User: The target is the capsid protein from Deltaproteobacteria bacterium, possibly a single domain of it.

Target sequence: MSSKKSGRVGRPRPSRRRTPKRRRFRQYHIIIPTHYNDGTPVEADVLRVTDAEIVGICKGYTRIRGEGEWVTSPVEGNRNFWIDVPDTKATATFFRVYKLILKVRFKQEEIYMTSRPVSYVPTFRFD

Starting minibinder: ELLVIKFFDDGTFELVIVDEDGSKAGKITFSIDEAGLLIEEIEKEFDEDDEDDAIKFAREFAKELLKKMEEQ

Computed backbone of the complex, before any changes:
């Protein structure tokens, strides 16, 4: 059991601290295939449900960035989502589980899902 | 943080993530057929080097899912 030293000796800093004024955000990048591995198209309803799920998450936290305007001539198409959410254990767990659901739904051995911390450029304060 | 699973009479499930203040963070809807496959995918995520809290949560989620499916 770790203990804090008393007095003015420097305190160990925990590796993780909550910021008192701002929530930290993390951006998830998800690529949704529009075709199954055998080349047949994913059903429109499946894609609509997935879009609605992702939009619903973003409406709760942050704006959706971009839609994939990826090349339409290849055998496979993709939809790209960039989703900014609070960087919490709840959202990390959600996306970890969501990745598994997407693997099942789209019949993929892997679903591209990466994430990175996001910092927003501060507003200058001028008077 | 809280995970809530809802089951509906049409055979669908909802997985809802709720923040500590009670606000809804996100919602995923899936069917009983997807639920069975999802449990299999969760079990495949075993990695002896992975001490991630998300994996522990996923195992508890799979147990709740099985329980709800058996109540059908």
């Amino acid at each position: 059991m770790s203990s804090k030293k008393s007095g003015r000796v420097g305190r160990p800093r925990p590796s993780r601290r909550r910021t008192p004024k701002r929530r930290r955000f993390r951006q998830y990048h998800i690529i949704i295939p529009t075709h199954y591995n055998d080349g047949t198209p994913v059903e429109a309803d499946v894609l609509r449900v997935t879009d609605a799920e992702i939009v619903g998450i973003c409406k709760g936290y942050t704006r959706i960035r971009g839609e994939g305007e990826w090349v339409t001539s290849p055998v496979e198409g993709n939809r790209n989502f960039w989703i900014d959410v609070p960087d919490t254990k709840a959202t990390a767990t959600f996306f970890r589980v969501y990745k598994l659901i997407l693997k099942v739904r789209f019949k993929q051995e892997e679903i591209y899902m990466t994430s990175r911390p996001v910092s927003y450029v501060p507003t200058f304060r001028f008077d | 943080e809280l995970l809530v699973i809802k089951f509906f009479d049409d055979g669908t499930f909802e997985l809802v993530i709720v923040d500590e203040d009670g606000s809804k963070a996100g919602k995923i809807t899936f069917s009983i057929d997807e639920a069975g496959l999802l449990i299999e995918e969760i079990e495949k995520e075993f990695d002896e080097d992975d001490e991630d809290d998300a994996i522990k949560f996923a195992r508890e989620f799979a147990k709740e899912l099985l329980k709800k499916m058996e109540e059908q």

Every structure and outcome here is a computer's prediction of the interface, with no experiment behind it.

What do I17D and I28Q do to the binder?

Model: Predicted affinity decreases sharply, and the mutant has no reliable placement. In the parent, strand residue Ile17 rests on the target's Phe94, and Ile28, one strand over, lies against the target's Glu53, Phe94, Tyr98 and Ile101. Burying a charge and an amide against this largely nonpolar patch is probably costly.

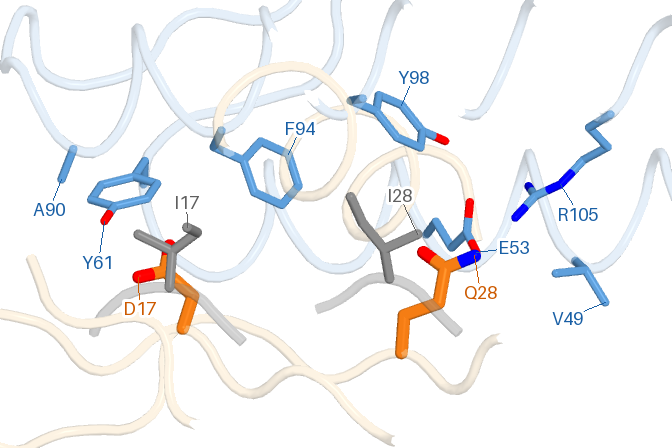
I17D and I28Q overlaid on the parent's pose, with old side chains gray, new ones orange, and target residues, including Glu53, Phe94 and Tyr98, blue. Here and below, any dashes link polar atoms that lie close in one sampled model; the discussion ignores those that don't recur across predictions.

User: What about E1I, L38M and F57D?

Model: The modelled interaction gets much weaker, with no dependable pose. The parent's loop residue Glu1 touches the target's Ala90, while helix residues Leu38 and Phe57 cover the target's Leu100 and Ile101, and Thr93 and Val97, respectively. Replacing an aromatic ring with a charge beside valine looks harshest, though no mutation is isolated.

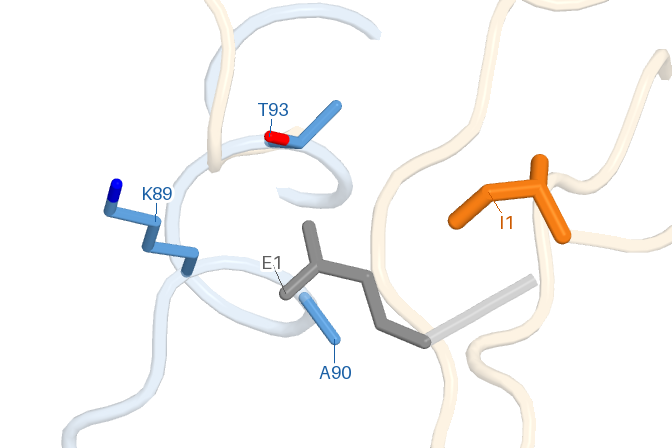
E1I overlaid on the parent's pose, near target Lys89, Ala90 and Thr93.

User: And I17L with I55L?

Model: Predicted affinity increases, and this mutant becomes the parent. Binder Leu17 keeps isoleucine's contact with the target's Phe94 and also reaches Ala90 and Thr91, perhaps because leucine branches farther from the backbone. Position 55, in the binder's second helix, only grazes the target's Arg96 before and after. The visible gain is at 17, although I55L may contribute.

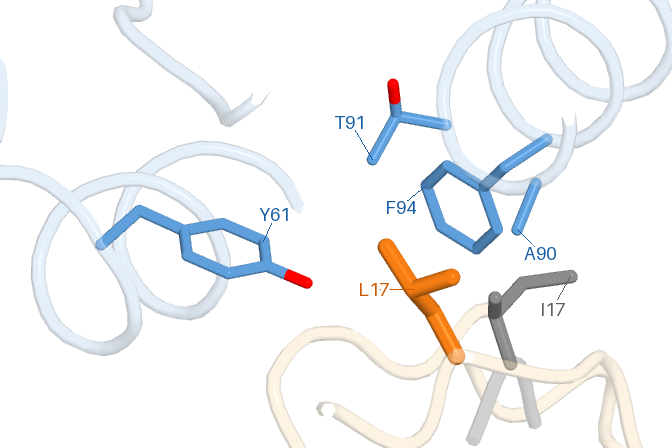
I17L with target Tyr61, Ala90, Thr91 and Phe94.

User: How does a mutant with L3T, L15H and F57R fare?

Model: Its modelled interaction is far weaker, and its position is uncertain. In the parent, strand residues Leu3 and Leu15 share the target's Phe94, with Leu3 also on Thr93 and Leu15 on Val97. Binder Phe57 meets that same threonine. All three replacements are more polar, which likely spoils the hydrophobic face covering this target helix.

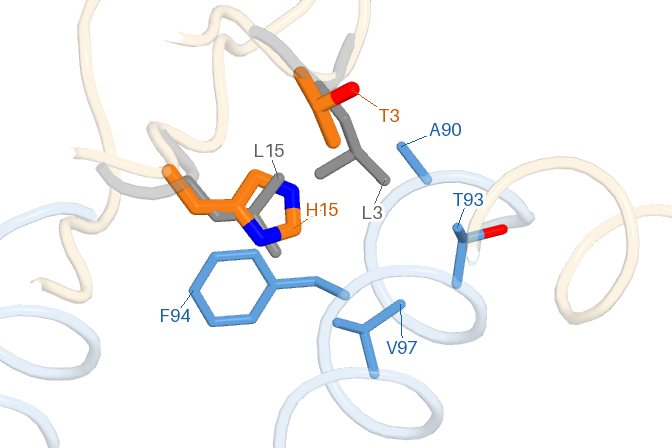
L15H and L3T with target Thr93, Phe94 and Val97.

User: What happens with L15F and E45D?

Model: Predicted affinity falls steeply, and no convincing complex forms. The parent's Leu15 sits against the target's Phe94 and Val97, and its Glu45, in the first helix, forms salt bridges with the target's Arg96 and Lys103. The mutations preserve hydrophobicity and charge but alter bulk and reach. Without a pose, contacts cannot show which matters.

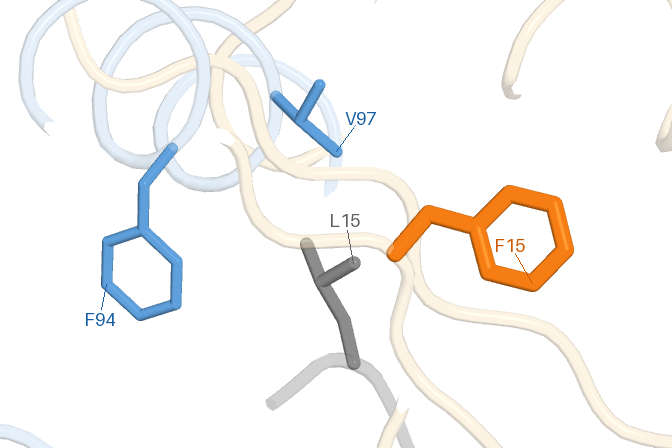
L15F overlaid on the parent's pose, beside target Phe94 and Val97.

User: Suppose L15F comes with L3T and I42L.

Model: The modelled interaction gets much weaker. Binder Thr3 loses leucine's hold on the target's Thr93 and Phe94. Binder Phe15 keeps the target's Phe94 and Val97 and adds Ile101, while Leu42, in the first helix, stays on the target's Leu100. The binder's Glu34 and Ala54 also gain contacts, so the small, polar threonine is the likeliest liability.

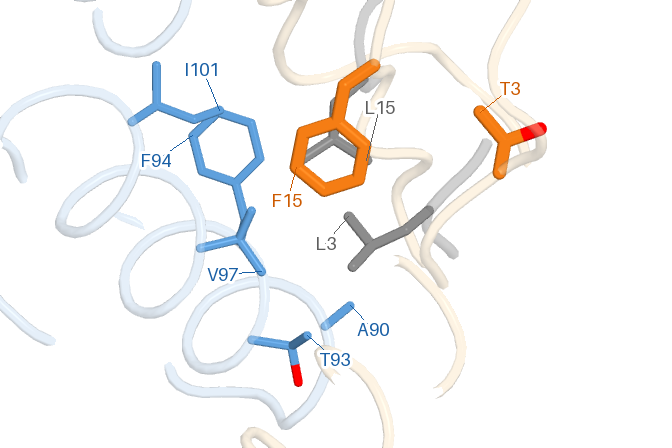
L15F and L3T with target Thr93, Phe94, Val97 and Ile101.

User: What do A25K, I28A and E45D do together?

Model: They bring a large decrease in predicted affinity and leave the pose unresolved. The parent's Ala25, on the third strand, touches the target's Tyr61. Its Ile28 lies against the target's Glu53, Phe94, Tyr98 and Ile101, and its Glu45 pairs with Arg96 and Lys103. Shortening two contacting side chains while adding a long one may be too much for this parent.

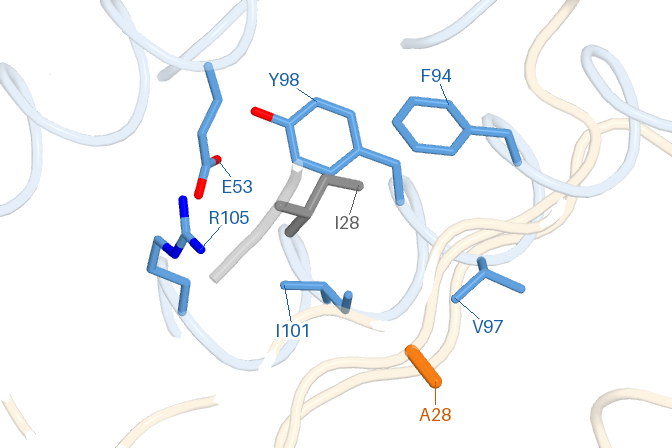
I28A overlaid on the parent's pose, near target Glu53, Phe94, Tyr98 and Ile101.

User: And L3T with E45D?

Model: Predicted affinity decreases greatly, with no trustworthy placement. Threonine offers less nonpolar surface to the target's Thr93 and Phe94 than leucine, and aspartate has less reach toward its Arg96 and Lys103 than glutamate. Every mutant carrying L3T has fared poorly, which suggests that binder position 3 needs a hydrophobic side chain.

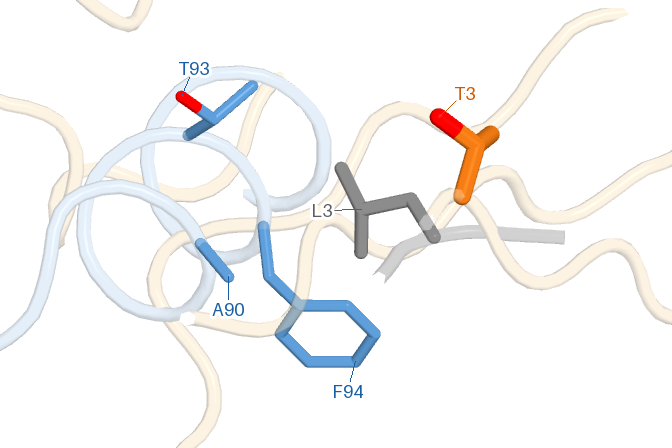
L3T overlaid on the parent's pose, beside target Ala90, Thr93 and Phe94.

User: How about L37I and E45P?

Model: The modelled interaction weakens drastically, and the binder finds no settled position. Both sites are in its first helix, where Leu37 meets the target's Val104 and Glu45 pairs with Arg96 and Lys103. Proline removes the charge and a backbone hydrogen-bond donor, and isoleucine suits helices less than leucine, so the helix itself may suffer.

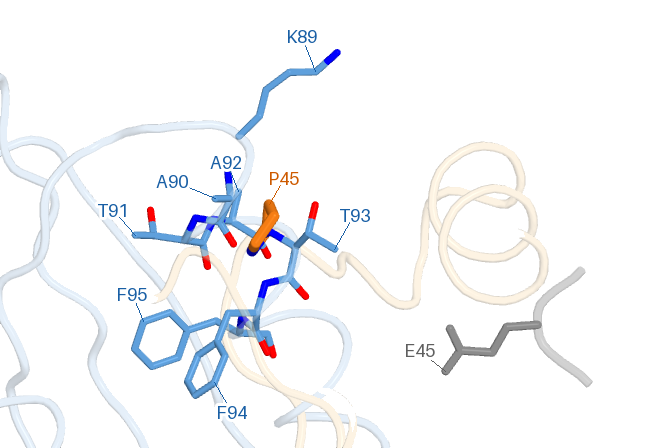
E45P overlaid on the parent's pose, with target residues Lys89 through Phe95.

User: What comes of L3I and L17K?

Model: Predicted affinity decreases. Binder Ile3 retains the target's Thr93 and Phe94, and Lys17 retains Ala90, Thr91 and Phe94 while adding a hydrogen bond to Thr91. The binder's Glu1, Ala54 and Phe57 gain contacts, but its Asp19 loses a salt bridge to the target's Arg23. That loss, or the cost of a charge near nonpolar surface, may outweigh the gains.

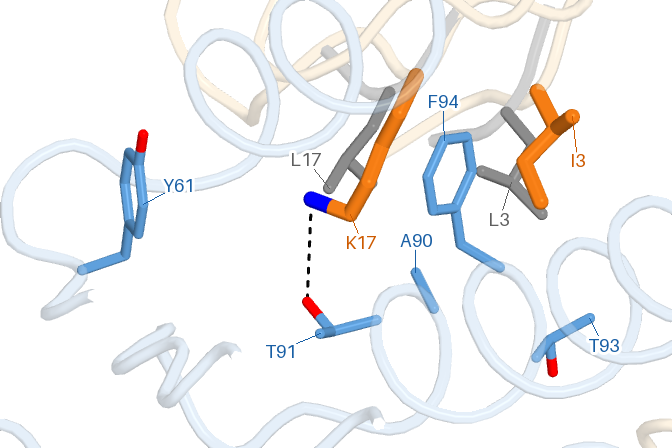
L17K and L3I with target Ala90, Thr91, Thr93 and Phe94.

User: What if the first helix takes L38W and E41K?

Model: The modelled interaction becomes far weaker, with no credible pose. The parent's Leu38 fits against the target's Leu100 and Ile101, where tryptophan may be too bulky. Its Glu41 forms a salt bridge with the target's Lys103, so lysine would turn attraction into repulsion. Either could explain the result.

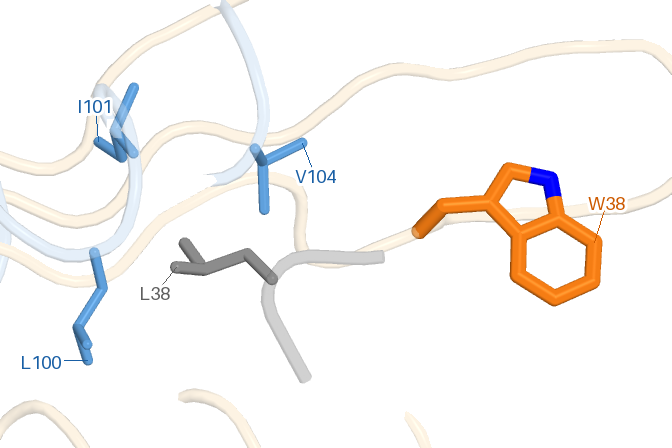
L38W overlaid on the parent's pose, near target Leu100, Ile101 and Val104.

User: And I28M with D53N?

Model: There is a large decrease in predicted affinity, which the contacts do not explain. Binder Met28 meets the target's Glu53, Phe94, Tyr98 and Ile101, just as isoleucine does. Binder Asn53, in the second helix, brushes the target's Lys89 and Thr93, where aspartate only brushes Lys89. Losing a negative charge near that lysine is one possible cost.

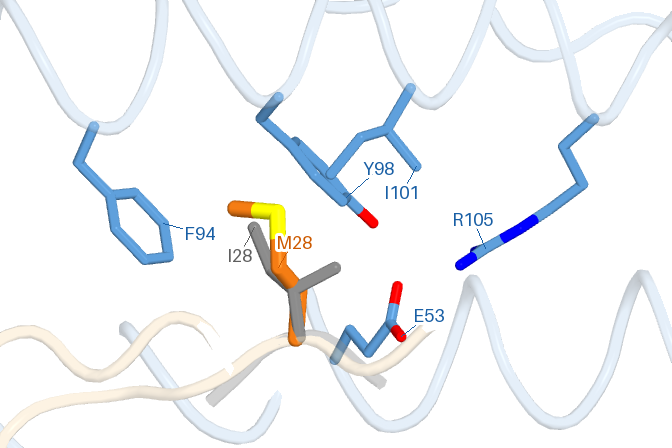
I28M with target Glu53, Phe94, Tyr98 and Ile101.

User: How do L15F, A25K and E45D combine?

Model: The modelled interaction gets much weaker, and the placement is unreliable. In the parent, Leu15 contacts the target's Phe94 and Val97, Ala25 its Tyr61, and Glu45 its Arg96 and Lys103. Adding A25K therefore does not rescue the L15F and E45D pair, and the cause remains unclear.

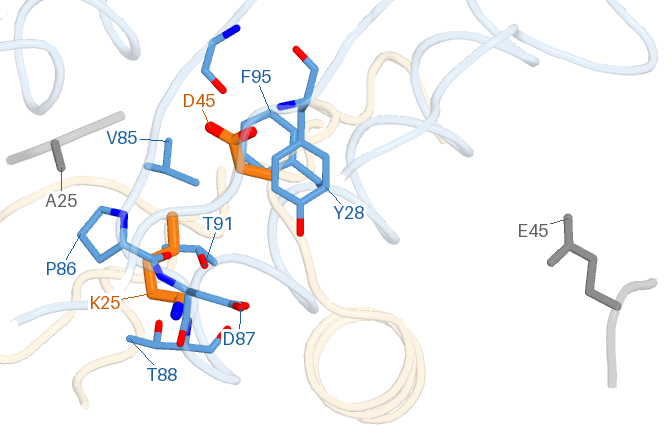
E45D and A25K overlaid on the parent's pose, with target residues including Pro86, Thr88 and Thr91.

User: What about L3R and D53L?

Model: Predicted affinity drops heavily, leaving no well-defined complex. Arginine brings a charge to where the binder's Leu3 lies against the target's Thr93 and Phe94, and D53L removes an acid lying at the fringe of the target's Lys89. The result fits a nonpolar preference at binder position 3, without isolating it.

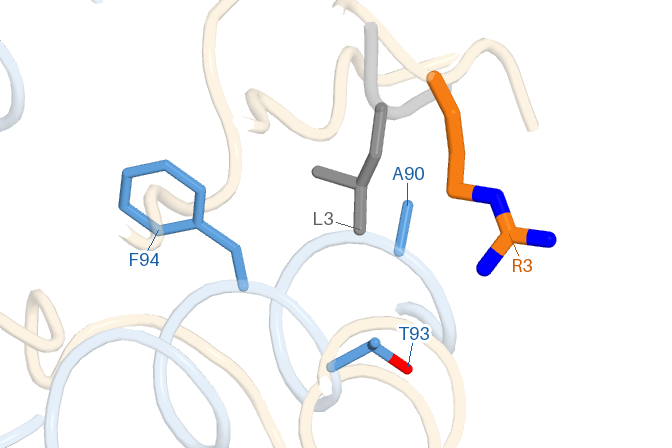
L3R overlaid on the parent's pose, near target Ala90, Thr93 and Phe94.

User: What happens with L15F, A25K and I42L?

Model: The modelled interaction gets stronger, making this the new parent. Binder Lys25 keeps alanine's contact with the target's Tyr61 and adds packing and a hydrogen bond at the Gly60 backbone, despite the like charge of nearby Arg63. Binder Phe15 stays on the target's Phe94 and Val97, and Leu42 on Leu100. The binder's Glu1, Glu34 and Phe57 pick up the target's Ala90, Val104 and Val97, respectively. Having L3T in place of A25K, or E45D in place of I42L, gives the opposite outcome, so the combination appears to matter.

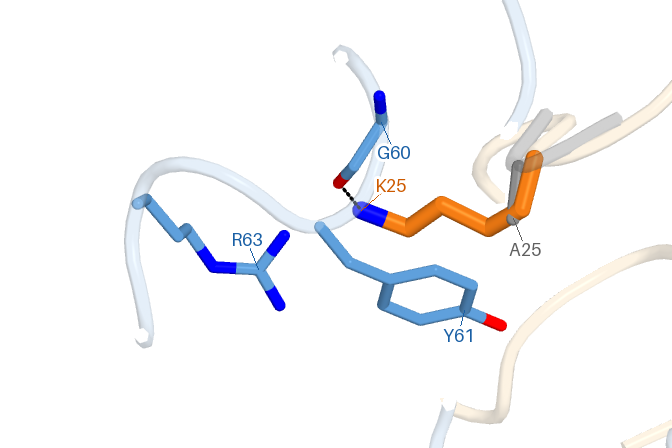
A25K with target Gly60, Tyr61 and Arg63.

User: And E1M, I28A and A54G?

Model: Predicted affinity increases, and all three mutations are carried forward. Binder Glu1 has a salt bridge to the target's Arg23, a hydrogen bond to Thr88 and contact with Ala90; Met1 instead lies against Tyr61, Pro86 and Thr91. Binder Ala28 keeps only the target's Tyr98, and Gly54 merely skims Arg96, which alanine rests against.

Elsewhere, binder Phe15 reaches the target's Ile101, and Asp19 trades its salt bridge with Arg23 for a hydrogen bond to Tyr61. Binder Lys25 leaves the target's Gly60 and makes a backbone-to-backbone hydrogen bond with Cys58. The larger Phe15 may compensate for the smaller residue 28, which could explain why I28A is tolerated here.

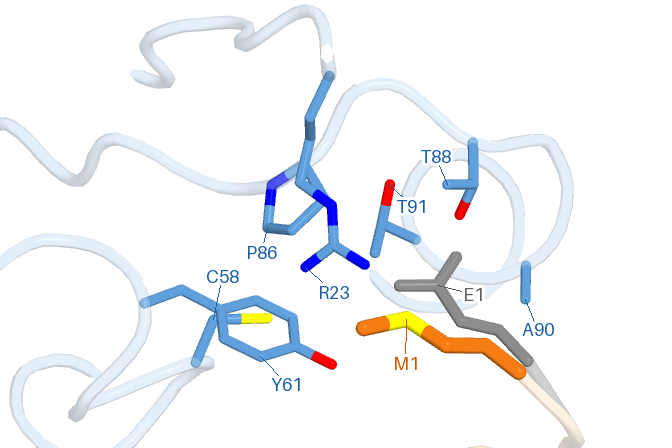
E1M with target Arg23, Tyr61, Pro86, Thr88 and Thr91.

User: What do K25R, K27M and E45D do?

Model: The modelled interaction gets weaker. Binder Arg25 keeps the target's Tyr61 but loses lysine's packing and backbone hydrogen bond with Cys58. Binder positions 27, on the same strand, and 45 are marginal contacts before and after. The binder's Phe15 also loses the target's Ile101, and its Asp19 loses the bond to Tyr61, suggesting that the strands sit less snugly.

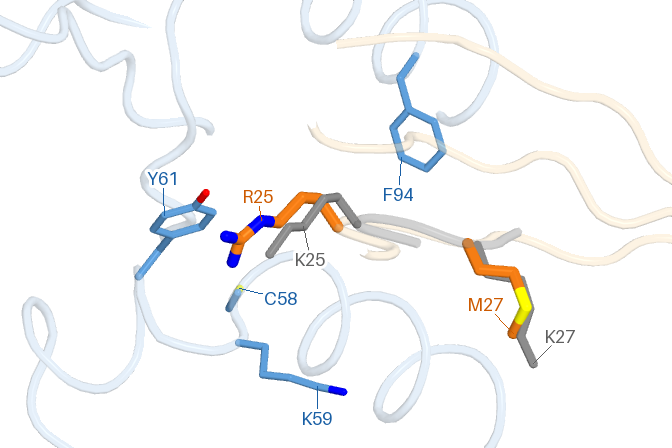
K25R and K27M with target Cys58, Lys59, Tyr61 and Phe94.

User: How about K25L and F61R?

Model: Predicted affinity decreases. The pose shifts, and binder Leu25 keeps the target's Tyr61 but loses Cys58. In the second helix, binder Phe61 touches the target's Val97, whereas Arg61 finds no lasting partner. The binder's Asp50 and Asp52 gain polar contacts, but its Asp19, Asp53 and Phe57 lose the target's Tyr61, Lys89 and Thr93, respectively. The new bonds apparently cannot make up for the losses.

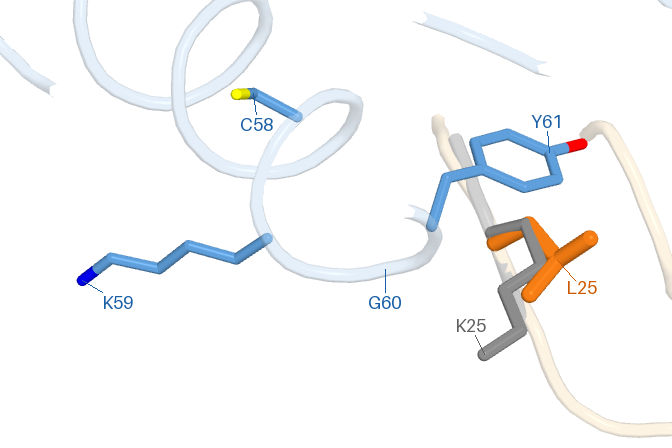
K25L with target Cys58, Gly60 and Tyr61.

User: And E34Q with E45D?

Model: Predicted affinity is essentially unchanged, so the parent stays. Binder Gln34, in the first helix, touches the target's Val104 as glutamate does. Binder Asp45 turns glancing contacts into a salt bridge and backbone hydrogen bond with the target's Arg96, plus packing against Leu100. The binder's Asp19 and Phe46 also gain contacts, but its Met1 loses the target's Pro86, Phe15 loses Ile101, and Lys25 loses the bond to Cys58. These changes seem to cancel, so E45D is not always damaging.

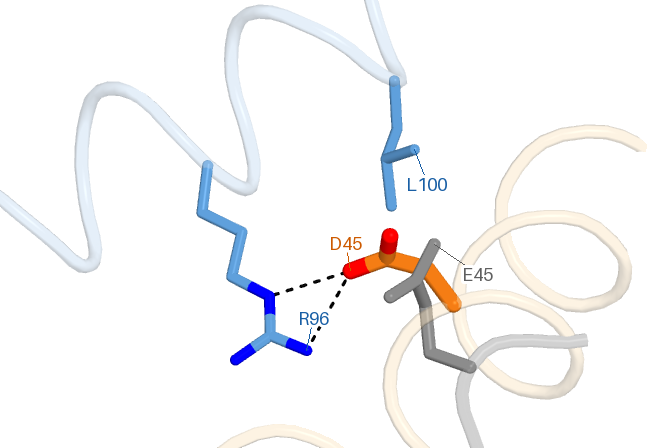
E45D with target Arg96 and Leu100.

User: Which design is best overall?

Model: The one carrying E1M, L15F, I17L, A25K, I28A, I42L, A54G and I55L. Its predicted affinity is far higher than the starting design's, and its modelled interface is confident.

Final sequence: MLLVIKFFDDGTFEFVLVDEDGSKKGKATFSIDEAGLLIEELEKEFDEDDEDDGLKFAREFAKELLKKMEEQ

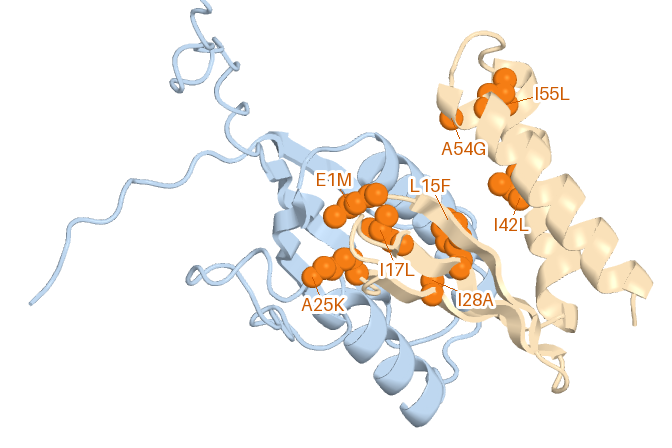
The final complex, with the target pale blue, the binder pale orange and side chains that differ from the start as orange spheres.

User: What does this target want from a binder?

Model: The predictions favor a continuous hydrophobic face against the target helix bearing Thr93, Phe94, Val97, Leu100, Ile101 and Val104. The binder's strands supply Leu3, Phe15, Leu17 and Phe30, and its helices supply Leu37, Leu38, Leu42, Phe57 and Phe61. Alanine can suffice at binder position 28, at least alongside Phe15.

At one edge, the favored design places Met1, Asp19 and Lys25 around the target's Tyr61. Backbone hydrogen bonds tie binder Lys25 to the target's Cys58, and binder Thr29 to the target's Glu53 and Arg105. Acids suit the positively charged rim, with binder Glu41, Asp52 and Asp53 pairing with the target's Lys103, Arg96 and Lys89, respectively.

The predictions disfavor mutants that put polar or charged residues at binder positions 3, 15, 17, 57 or 61, tryptophan at 38, lysine at 41 or proline at 45, and those that replace Lys25 or Asp53. Since mutations always come in groups, these are tendencies, and L15F, I28A and E45D show how much the predicted outcome depends on the accompanying changes.